# Redesigning a minibinder against a Cu-Zn superoxide dismutase

The target is superoxide dismutase [Cu-Zn] from Betaproteobacteria.

Target sequence: MQKFIMVGALACSGMLAGCMGGMGPSGAERAEARLAPTQDNRVVGVVSFTQTGGKVRVIAEVSGLTAGTHGFHIHEKGDCSAPDGTSAGGHFNPGGKAHGNPEHADHHAGDMPQLIANAAGVATLTAYLDGLTISEGATAIVGRSVIVHAAPDDFKTQPTGNSGARQACGVIVRK

Starting binder: QTVKELLKEFRKVYQKADDDEEELKAYYKKLKKYEKKIKDPEDKAFIKALKRIFELMVKDYLEDQ

Co-folded model of the target and the binder:
């Protein structure tokens, strides 16, 4: 019952211009992962996913990172209950591919561009991901998790890109 | 100790399936209060990070009224 009321029409802020022939995001599927720190970490953030044509747009804001690059992946299991984040399992990989650069053909569906944190420990990212869907089918990300890692992703080392410890985890839920 | 308690409460409030607007607002006010009290630089930086994330959430609720 409550799931019908909160947003009415799924129009974001796009109503301000009057719909451009109804092409606003009101019908677009969206999902979100709210990142909480793993044990002994203080990394927090929010990751938003929006179906945009044939791609999924990801927008991330993460704080509490050391300056530099951090591995950033969708993981198979939506389970952040283990203190070290291991309950989330491996990278989301429904296609059975090797870990790689998301701009190349051979990579896990869950491989994403790295986060780059500034001197204040803040990283922001906007990227467009192929091979994913929000809610249905083998490539659906709802019910999976997002993990931010301690170290850079080298985009080559199997299966993880040598990204190090899991510093934050959040379950992907439909919005 | 205080940071531990804030983090435990953060998980309960931030990662619920359904948001409780009054709970979110109350936690945000608590973060603002503790930011003023906390002296340790690393603890204060963490409180600021939590506050930044919650500002986005609380702002969305106020704007979506």
């Amino acid at each position: 019952m409550q799931k019908f009321i909160m947003v009415g029409a799924l129009a974001c802020s796009g109503m301000l211009a009057g719909c451009m022939g109804g092409m606003g995001p009101s019908g677009a599927e969206r999902a979100e992962a709210r990142l909480a720190p793993t044990q002994d970490n203080r990394v927090v953030g929010v990751v938003s996913f929006t179906q945009t044509g044939g791609k999924v747009r990801v927008i991330a804001e993460v704080s509490g990172l050391t300056a530099g690059t951090h591995g950033f992946h969708i993981h198979e299991k939506g389970d952040c209950s283990a203190p070290d984040g291991t309950s989330a399992g491996g990278h989301f990989n429904p296609g059975g591919k090797a870990h790689g650069n998301p701009e190349h053909a051979d990579h896990h569906a869950g491989d994403m561009p790295q986060l780059i944190a500034n001197a204040a420990g803040v990283a922001t990212l906007t990227a467009y991901l192929d091979g994913l869907t929000i809610s249905e089918g083998a490539t659906a990300i709802v019910g999976r998790s997002v993990i931010v890692h301690a170290a850079p992703d080298d985009f080559k080392t199997q299966p993880t890109g040598n990204s190090g410890a899991r510093q934050a985890c959040g379950v992907i839920v439909r919005k | 100790q205080t940071v531990k308690e804030l983090l435990k409460e953060f998980r309960k409030v931030y990662q619920k399936a359904d948001d409780d607007e009054e709970e979110l607002k109350a936690y945000y006010k608590k973060l603002k209060k503790y930011e003023k009290k906390i002296k340790d630089p690393e603890d204060k930086a963490f409180i600021k990070a939590l506050k930044r994330i919650f500002e986005l959430m609380v702002k969305d609720y106020l704007e979506d009224q």

All structures here are computed, and every gain or loss in binding is a model's prediction rather than a measurement.

## 1. L50D/R52F/I53F

These changes lie in the binder's third helix, where Leu50 packs on target Val44, Arg52 hydrogen-bonds to target Ser63, and Ile53 rests on target Gly45.

The mutant ranks far worse than the starting design, and the model cannot place it reliably. A carboxylate against valine and a rigid ring against the target's backbone are both plausible liabilities, but their effects cannot be separated.

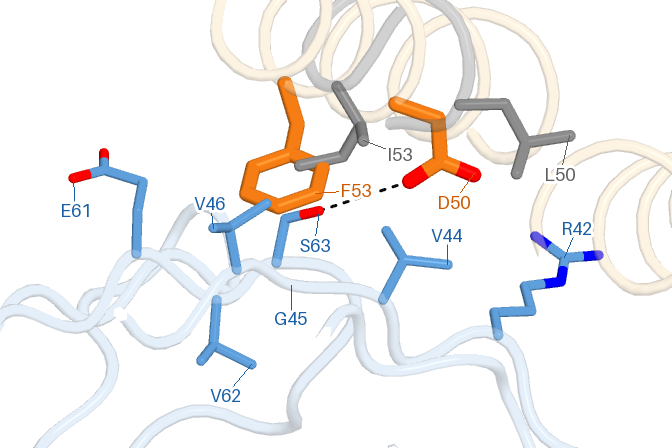
Close-up of I53F and L50D near target Val44, Gly45 and Val46, with old side chains gray, new ones orange and target residues blue. In every panel, a dashed line is a polar contact in that particular model; the text goes by what most predictions agree on, which may be fewer bonds.

## 2. R52E

This change reverses the charge of binder Arg52, the hydrogen-bond partner of target Ser63.

The modelled interface deteriorates. Glu52 forms a salt bridge with target Arg34, but the binder shifts: its Tyr14 no longer packs on that arginine, its Asp19 loses its own bridge there, and its Ile53 leaves target Gly45. The new ion pair seems to cost more than it returns.

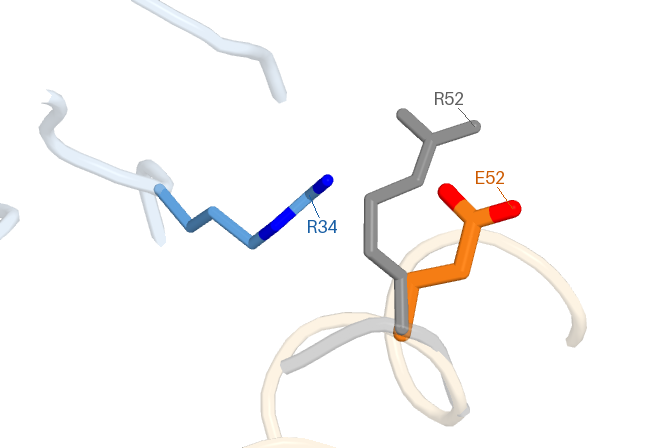
R52E near target Arg34, with the old binder laid onto the new pose.

## 3. F10E

Phe10, in the binder's first helix, covers target Ala36 and Val44. Here it becomes glutamate.

The mutant underperforms in silico. Glu10 still touches target Ala36 but loses Val44, and added packing from the third helix does not compensate. This nonpolar patch probably cannot repay the cost of stripping water from a charged group.

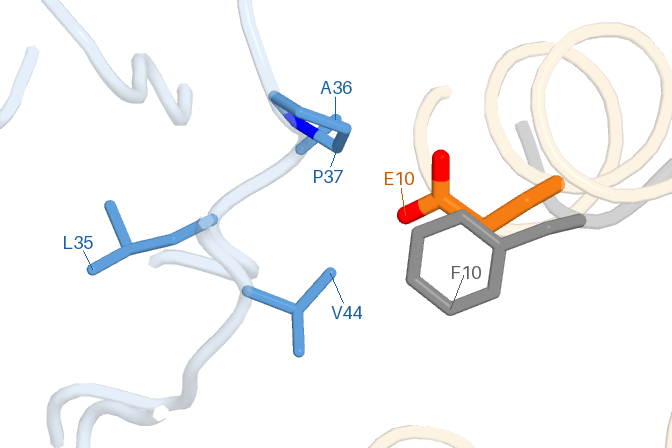
F10E beside target Ala36, Pro37 and Val44.

## 4. V3L/F46E

Binder Val3, in the first helix, only grazes target Arg42, while Phe46 in the third packs on both Arg42 and Val44 of the target.

Predicted binding is far worse, with no dependable docking arrangement. Glutamate might seem a natural partner for arginine, but it cannot supply the ring's broad nonpolar face. That loss is the likelier cause, although V3L may contribute.

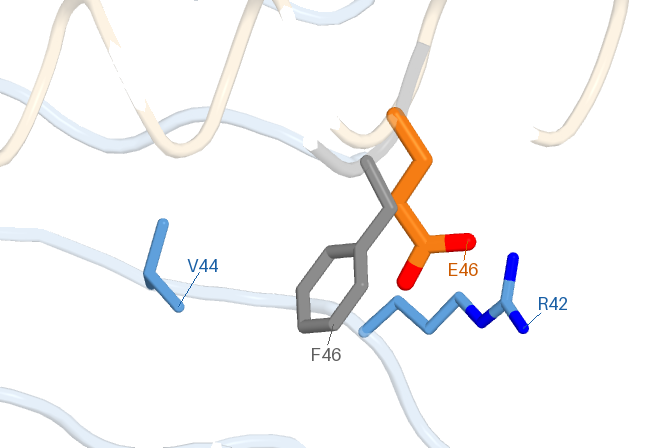
F46E near target Arg42 and Val44, with the mutant laid onto the earlier pose.

## 5. V3R/F10W

Arginine replaces binder Val3 at the edge of target Arg42, and tryptophan replaces Phe10 over target Ala36 and Val44.

This mutant ranks worse, and its position on the target is uncertain. Repulsion between the arginines or crowding by the larger ring could be responsible.

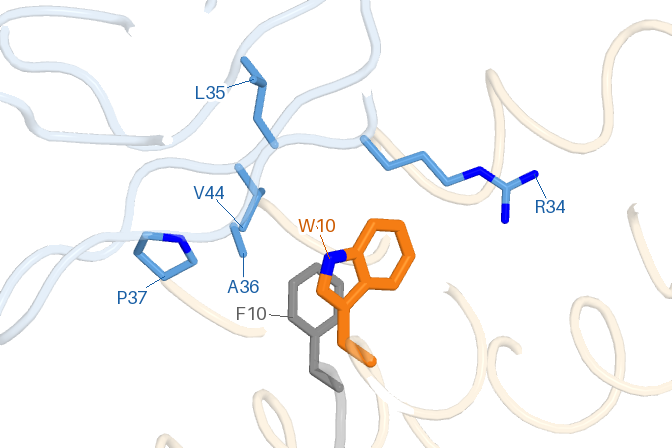
F10W near target Ala36, Pro37 and Val44.

## 6. D19W/F46D/R52F

Binder Asp19, in the loop after the first helix, forms a salt bridge with target Arg34. Phe46 packs on target Arg42 and Val44, and Arg52 bonds to target Ser63.

The mutant is predicted to bind much worse, and no convincing complex emerges. It replaces charged partners with rings and a packing ring with an acid, so several mismatches may add up.

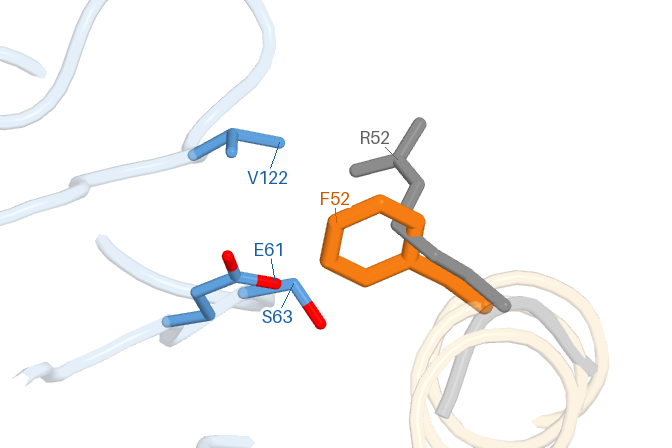
R52F near target Glu61, Ser63 and Val122.

## 7. L7R/R11Y/M57R

In the binder's first helix, Leu7 packs on target Pro37 and Arg11 hydrogen-bonds to that proline's backbone. Met57, in the third helix, lies against target Arg34.

The combination underperforms in silico and has no well-defined placement. Putting positive charges beside the target's proline and arginine may be unfavorable, as may removing Arg11. The working design is still the starting sequence.

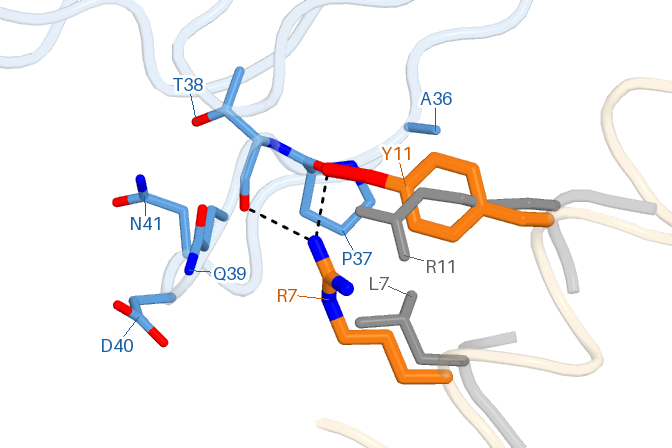
R11Y and L7R near target Ala36, Pro37 and Asp40.

## 8. M57A

Binder Met57, which packs on target Arg34, is shortened to alanine.

The modelled interface improves, and M57A becomes the working design. The binder shifts, with Ala57 settling on target Val46. Binder Gln15 now packs on target Arg34, Asp19 gains a salt bridge to target Lys175, and Ile53 reaches target Glu61, although Phe10 slips off target Ala36. The long methionine may have been holding the binder away from a better fit.

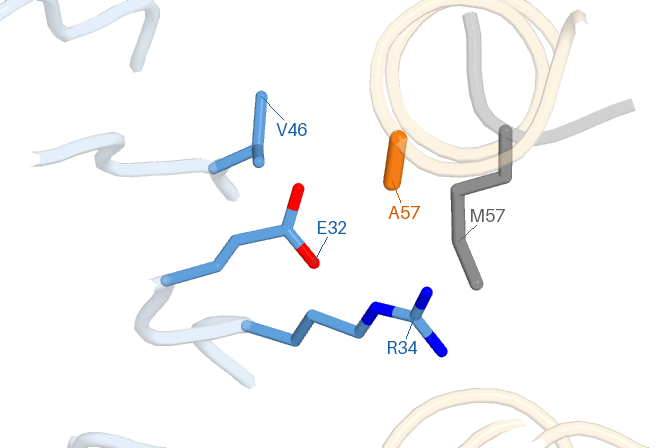
M57A near target Glu32, Arg34 and Val46, with the old binder laid onto the new pose.

## 9. D19K/E42L

Binder Asp19 now pairs with target Arg34 and Lys175. Binder Glu42, in the third helix, hydrogen-bonds through its backbone to target Arg42.

The mutant ranks worse than the working design. Leu42 keeps the backbone bond, whereas Lys19 puts a positive charge beside the target's arginine and lysine. Turning attraction into repulsion is the most evident explanation, though D19K is not tested alone.

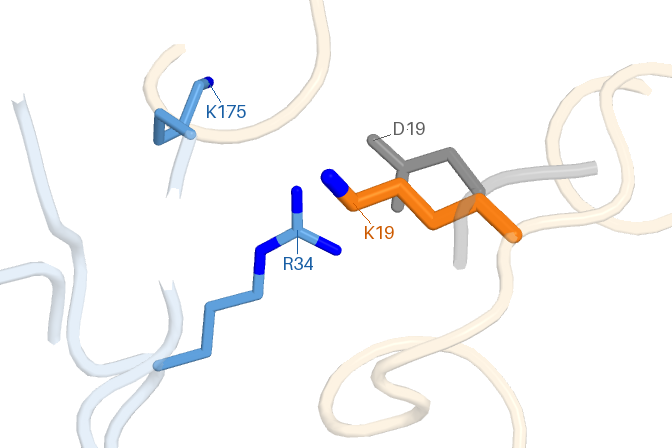
D19K beside target Arg34 and Lys175.

## 10. Y14F/A57N

Tyr14, in the binder's first helix, packs on target Arg34, bonds to it through the backbone, and also hydrogen-bonds to the backbone of target Gly45. Binder Ala57 sits on target Val46.

Predicted binding is worse. Phe14 retains the Arg34 contacts but, lacking a hydroxyl, loses the Gly45 bond. Asn57 gains hydrogen bonds to target Glu32 and Arg34, while neighboring binder residues Ile53 and Leu56 lose packing. Either the missing hydroxyl or the added bulk could outweigh the new bonds.

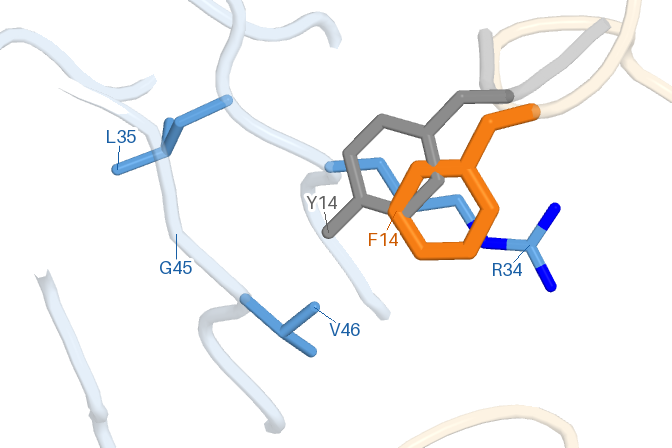
Y14F near target Arg34, Gly45 and Val46.

## 11. L56K

Leu56, in the binder's third helix, packs on target Val46 and Glu61. It is replaced by lysine.

The mutant ranks about the same, and the working design keeps leucine. Lys56 preserves the packing and adds a salt bridge to target Glu61. Such an ion pair may gain little over the interactions both charges already have with water.

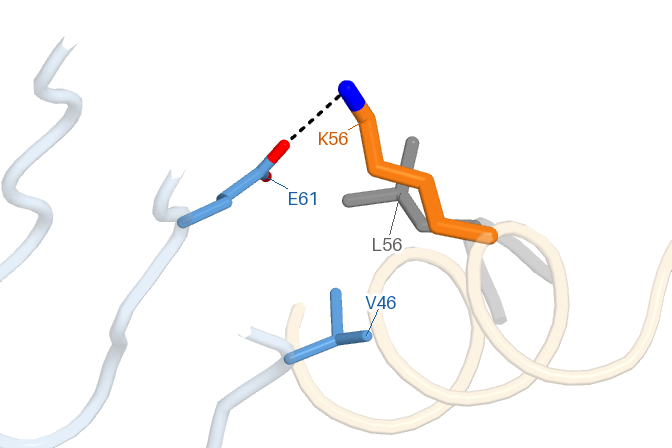
L56K beside target Val46 and Glu61.

## 12. D19E/L50F

Both changes enlarge a binder side chain while keeping its character: Asp19 pairs with target Arg34 and Lys175, and Leu50 packs on target Val44.

The modelled interface deteriorates. Phe50 stays on target Val44, but Glu19 bridges only to target Arg34, and binder Gln15 loses its packing there. The longer acid may fit less well, although the two changes are not separated here.

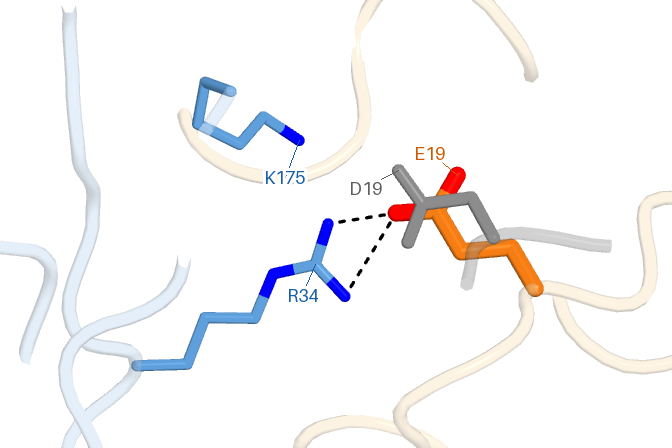
D19E beside target Arg34 and Lys175.

## 13. F46M/R52M/A57Q

In the working design's third helix, Phe46 packs on target Arg42, Arg52 now forms a salt bridge with target Glu61, and Ala57 touches target Val46.

This mutant underperforms by a wide margin in silico. Met46 and Gln57 still pack on the target, but Met52 finds no lasting partner. The binder shifts, and its Asp19 loses target Lys175. Lost charge pairing and extra bulk at position 57 may both contribute.

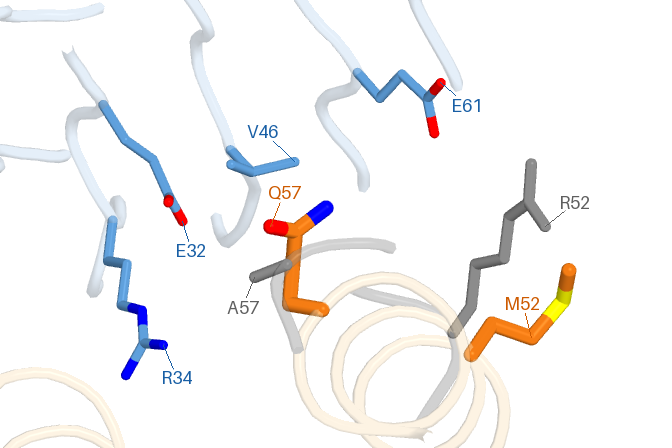
A57Q and R52M near target Glu32, Arg34, Val46 and Glu61.

## 14. L7I/F46L/A57G

Binder Leu7, Phe46 and Ala57 pack on target Pro37, Arg42 and Val46, respectively.

The mutant is predicted to bind worse. Ile7 and Leu46 keep their partners, but Gly57 leaves target Val46 and only brushes the surface. Glycine removes the packing methyl group and tends to destabilize helices, so position 57 may have a lower size limit, though the other changes could also matter.

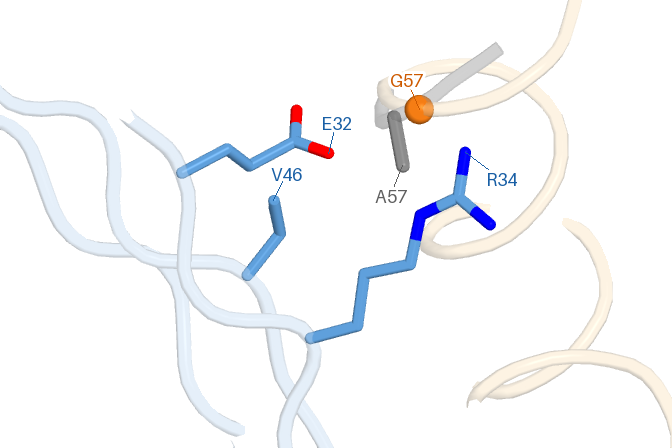
A57G near target Glu32, Arg34 and Val46.

## 15. F46Y/A57M

Binder Phe46, on target Arg42, gains a hydroxyl, and Ala57, on target Val46, reverts to methionine.

The modelled interface deteriorates sharply. Tyr46 hydrogen-bonds to the backbone of target Arg42, but the binder shifts, Met57 returns to target Arg34, and binder Gln15 stops packing there. Undoing M57A probably explains part of the loss, and the tyrosine's share is unknown.

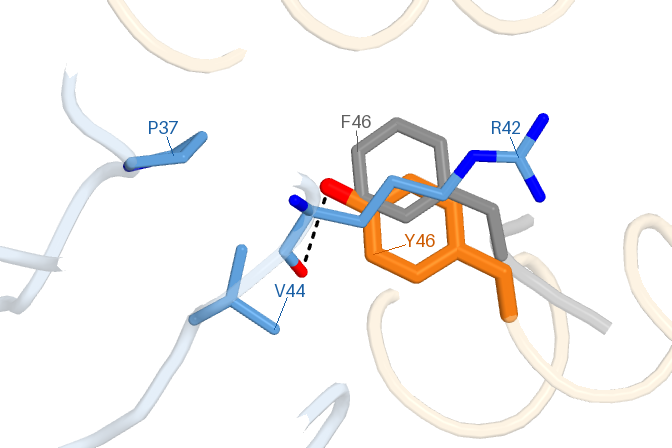
F46Y near target Pro37, Arg42 and Val44.

## 16. A57Y

Tyrosine replaces binder Ala57, whose methyl group rests on target Val46.

The mutant ranks worse. Tyr57 packs on and hydrogen-bonds to target Arg34, but binder Gln15 loses its packing on that residue, Asp19 loses target Lys175, and Leu56 leaves target Val46. As with methionine, a large side chain appears to gain local contact at the expense of the surrounding fit.

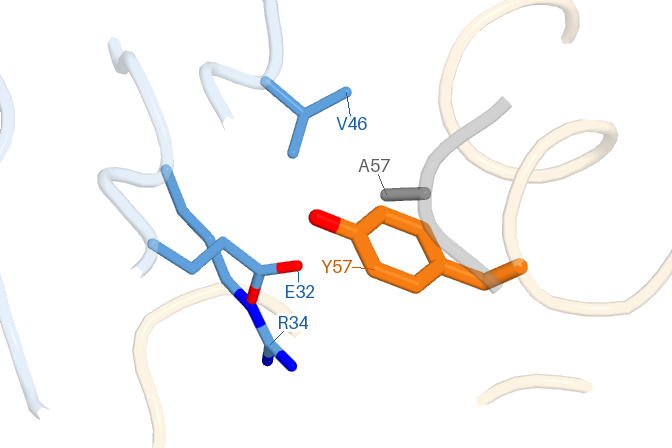
A57Y near target Glu32, Arg34 and Val46, with the old binder laid onto the new pose.

## 17. A49T

Ala49, in the binder's third helix, lies just within reach of target Val44 and Ser63. It becomes threonine.

The change is predicted to make binding worse. Thr49 packs on target Val44 and Gly45 and hydrogen-bonds to Ser63, but the binder docks differently. The branched side chain may be too wide for the previous arrangement.

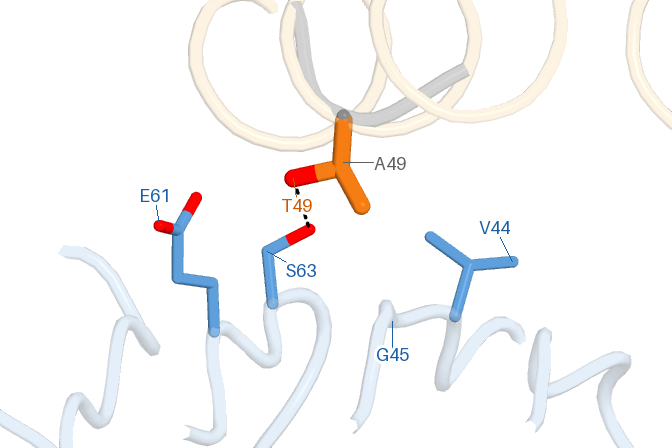
A49T near target Val44, Gly45 and Ser63, with the old binder laid onto the new pose.

## 18. V3I/I38V

Binder Val3 makes only glancing contact with target Arg42, and Ile38, in the loop before the third helix, has no persistent contact with the target.

The mutant outperforms the working design in silico, so both changes join M57A. Ile3 still only grazes target Arg42, Val38 stays clear of the interface, and binder Gln15 loses its packing on target Arg34. These contacts do not explain the gain.

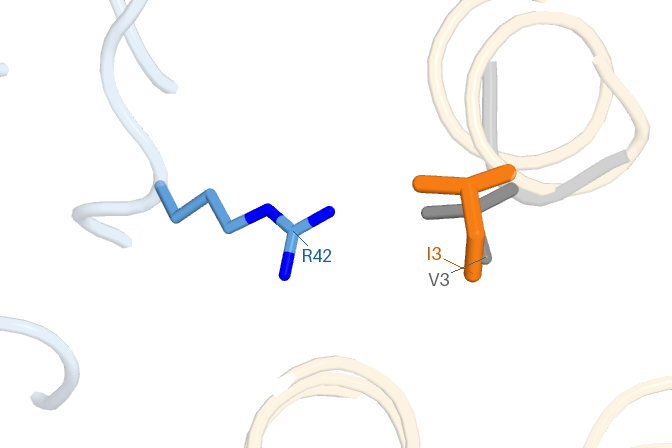
V3I beside target Arg42.

## 19. I47M/A49S/L50F

In the binder's third helix, Ile47 does not engage the target, Ala49 skims target Val44 and Ser63, and Leu50 packs on target Val44.

Predicted binding is better, and all three changes are kept. Met47 remains away from the target, Ser49 hydrogen-bonds to target Ser63, and Phe50 covers target Val44. Binder Leu7, Arg11 and Phe46 gain packing on target Arg42, Ala36 and Gly64, respectively.

Serine may provide threonine's hydrogen bond without its bulk, but no single change can take the credit. L50F also appears in mutant 12, which ranks worse, so either D19E causes that loss or the ring's value depends on its neighbors.

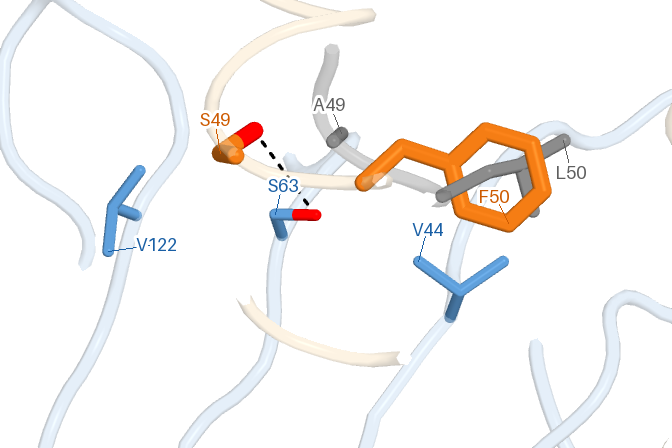
A49S and L50F near target Val44, Ser63 and Val122.

## The final design

The best design carries V3I/I38V/I47M/A49S/L50F/M57A. It ranks far better than the start, and its interface is predicted with confidence.

Final binder: QTIKELLKEFRKVYQKADDDEEELKAYYKKLKKYEKKVKDPEDKAFMKSFKRIFELAVKDYLEDQ

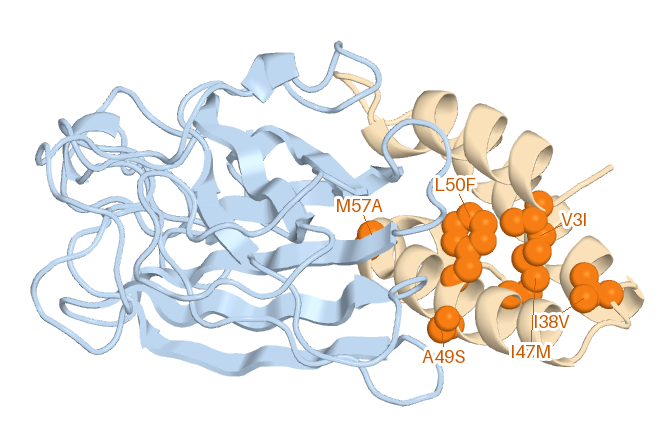
The final complex, with the target pale blue, the binder pale orange and side chains that differ from the start as orange spheres.

## What this target wants from a binder

The predictions favor nonpolar packing from the binder's first and third helices. Leu7, Phe10 and Phe50 cover the patch formed by target Ala36, Pro37 and Val44, while Phe46 lies on target Arg42 and Ile53 on target Gly45. Every mutant with a charge at one of these binder positions ranks worse, although only F10E is tested alone.

Around that patch, the favored design has matched polar partners. Binder Asp19 and Asp43 pair with target Arg34 and Arg42, and binder Arg52 pairs with target Glu61. Binder Tyr14 and Gln15 hydrogen-bond to the target's backbone, and Ser49 bonds to target Ser63. Position 56 accepts leucine or lysine about equally.

The clearest preference is for alanine at binder position 57, against target Val46. Methionine and tyrosine each rank below it, and glycine, asparagine and glutamine appear only in mutants that rank worse. The predictions also argue against threonine at binder position 49, glutamate at 52 and probably a positive charge at 19. A new hydrogen bond or salt bridge is not enough in itself, and the model tends to disfavor those that disturb the surrounding contacts.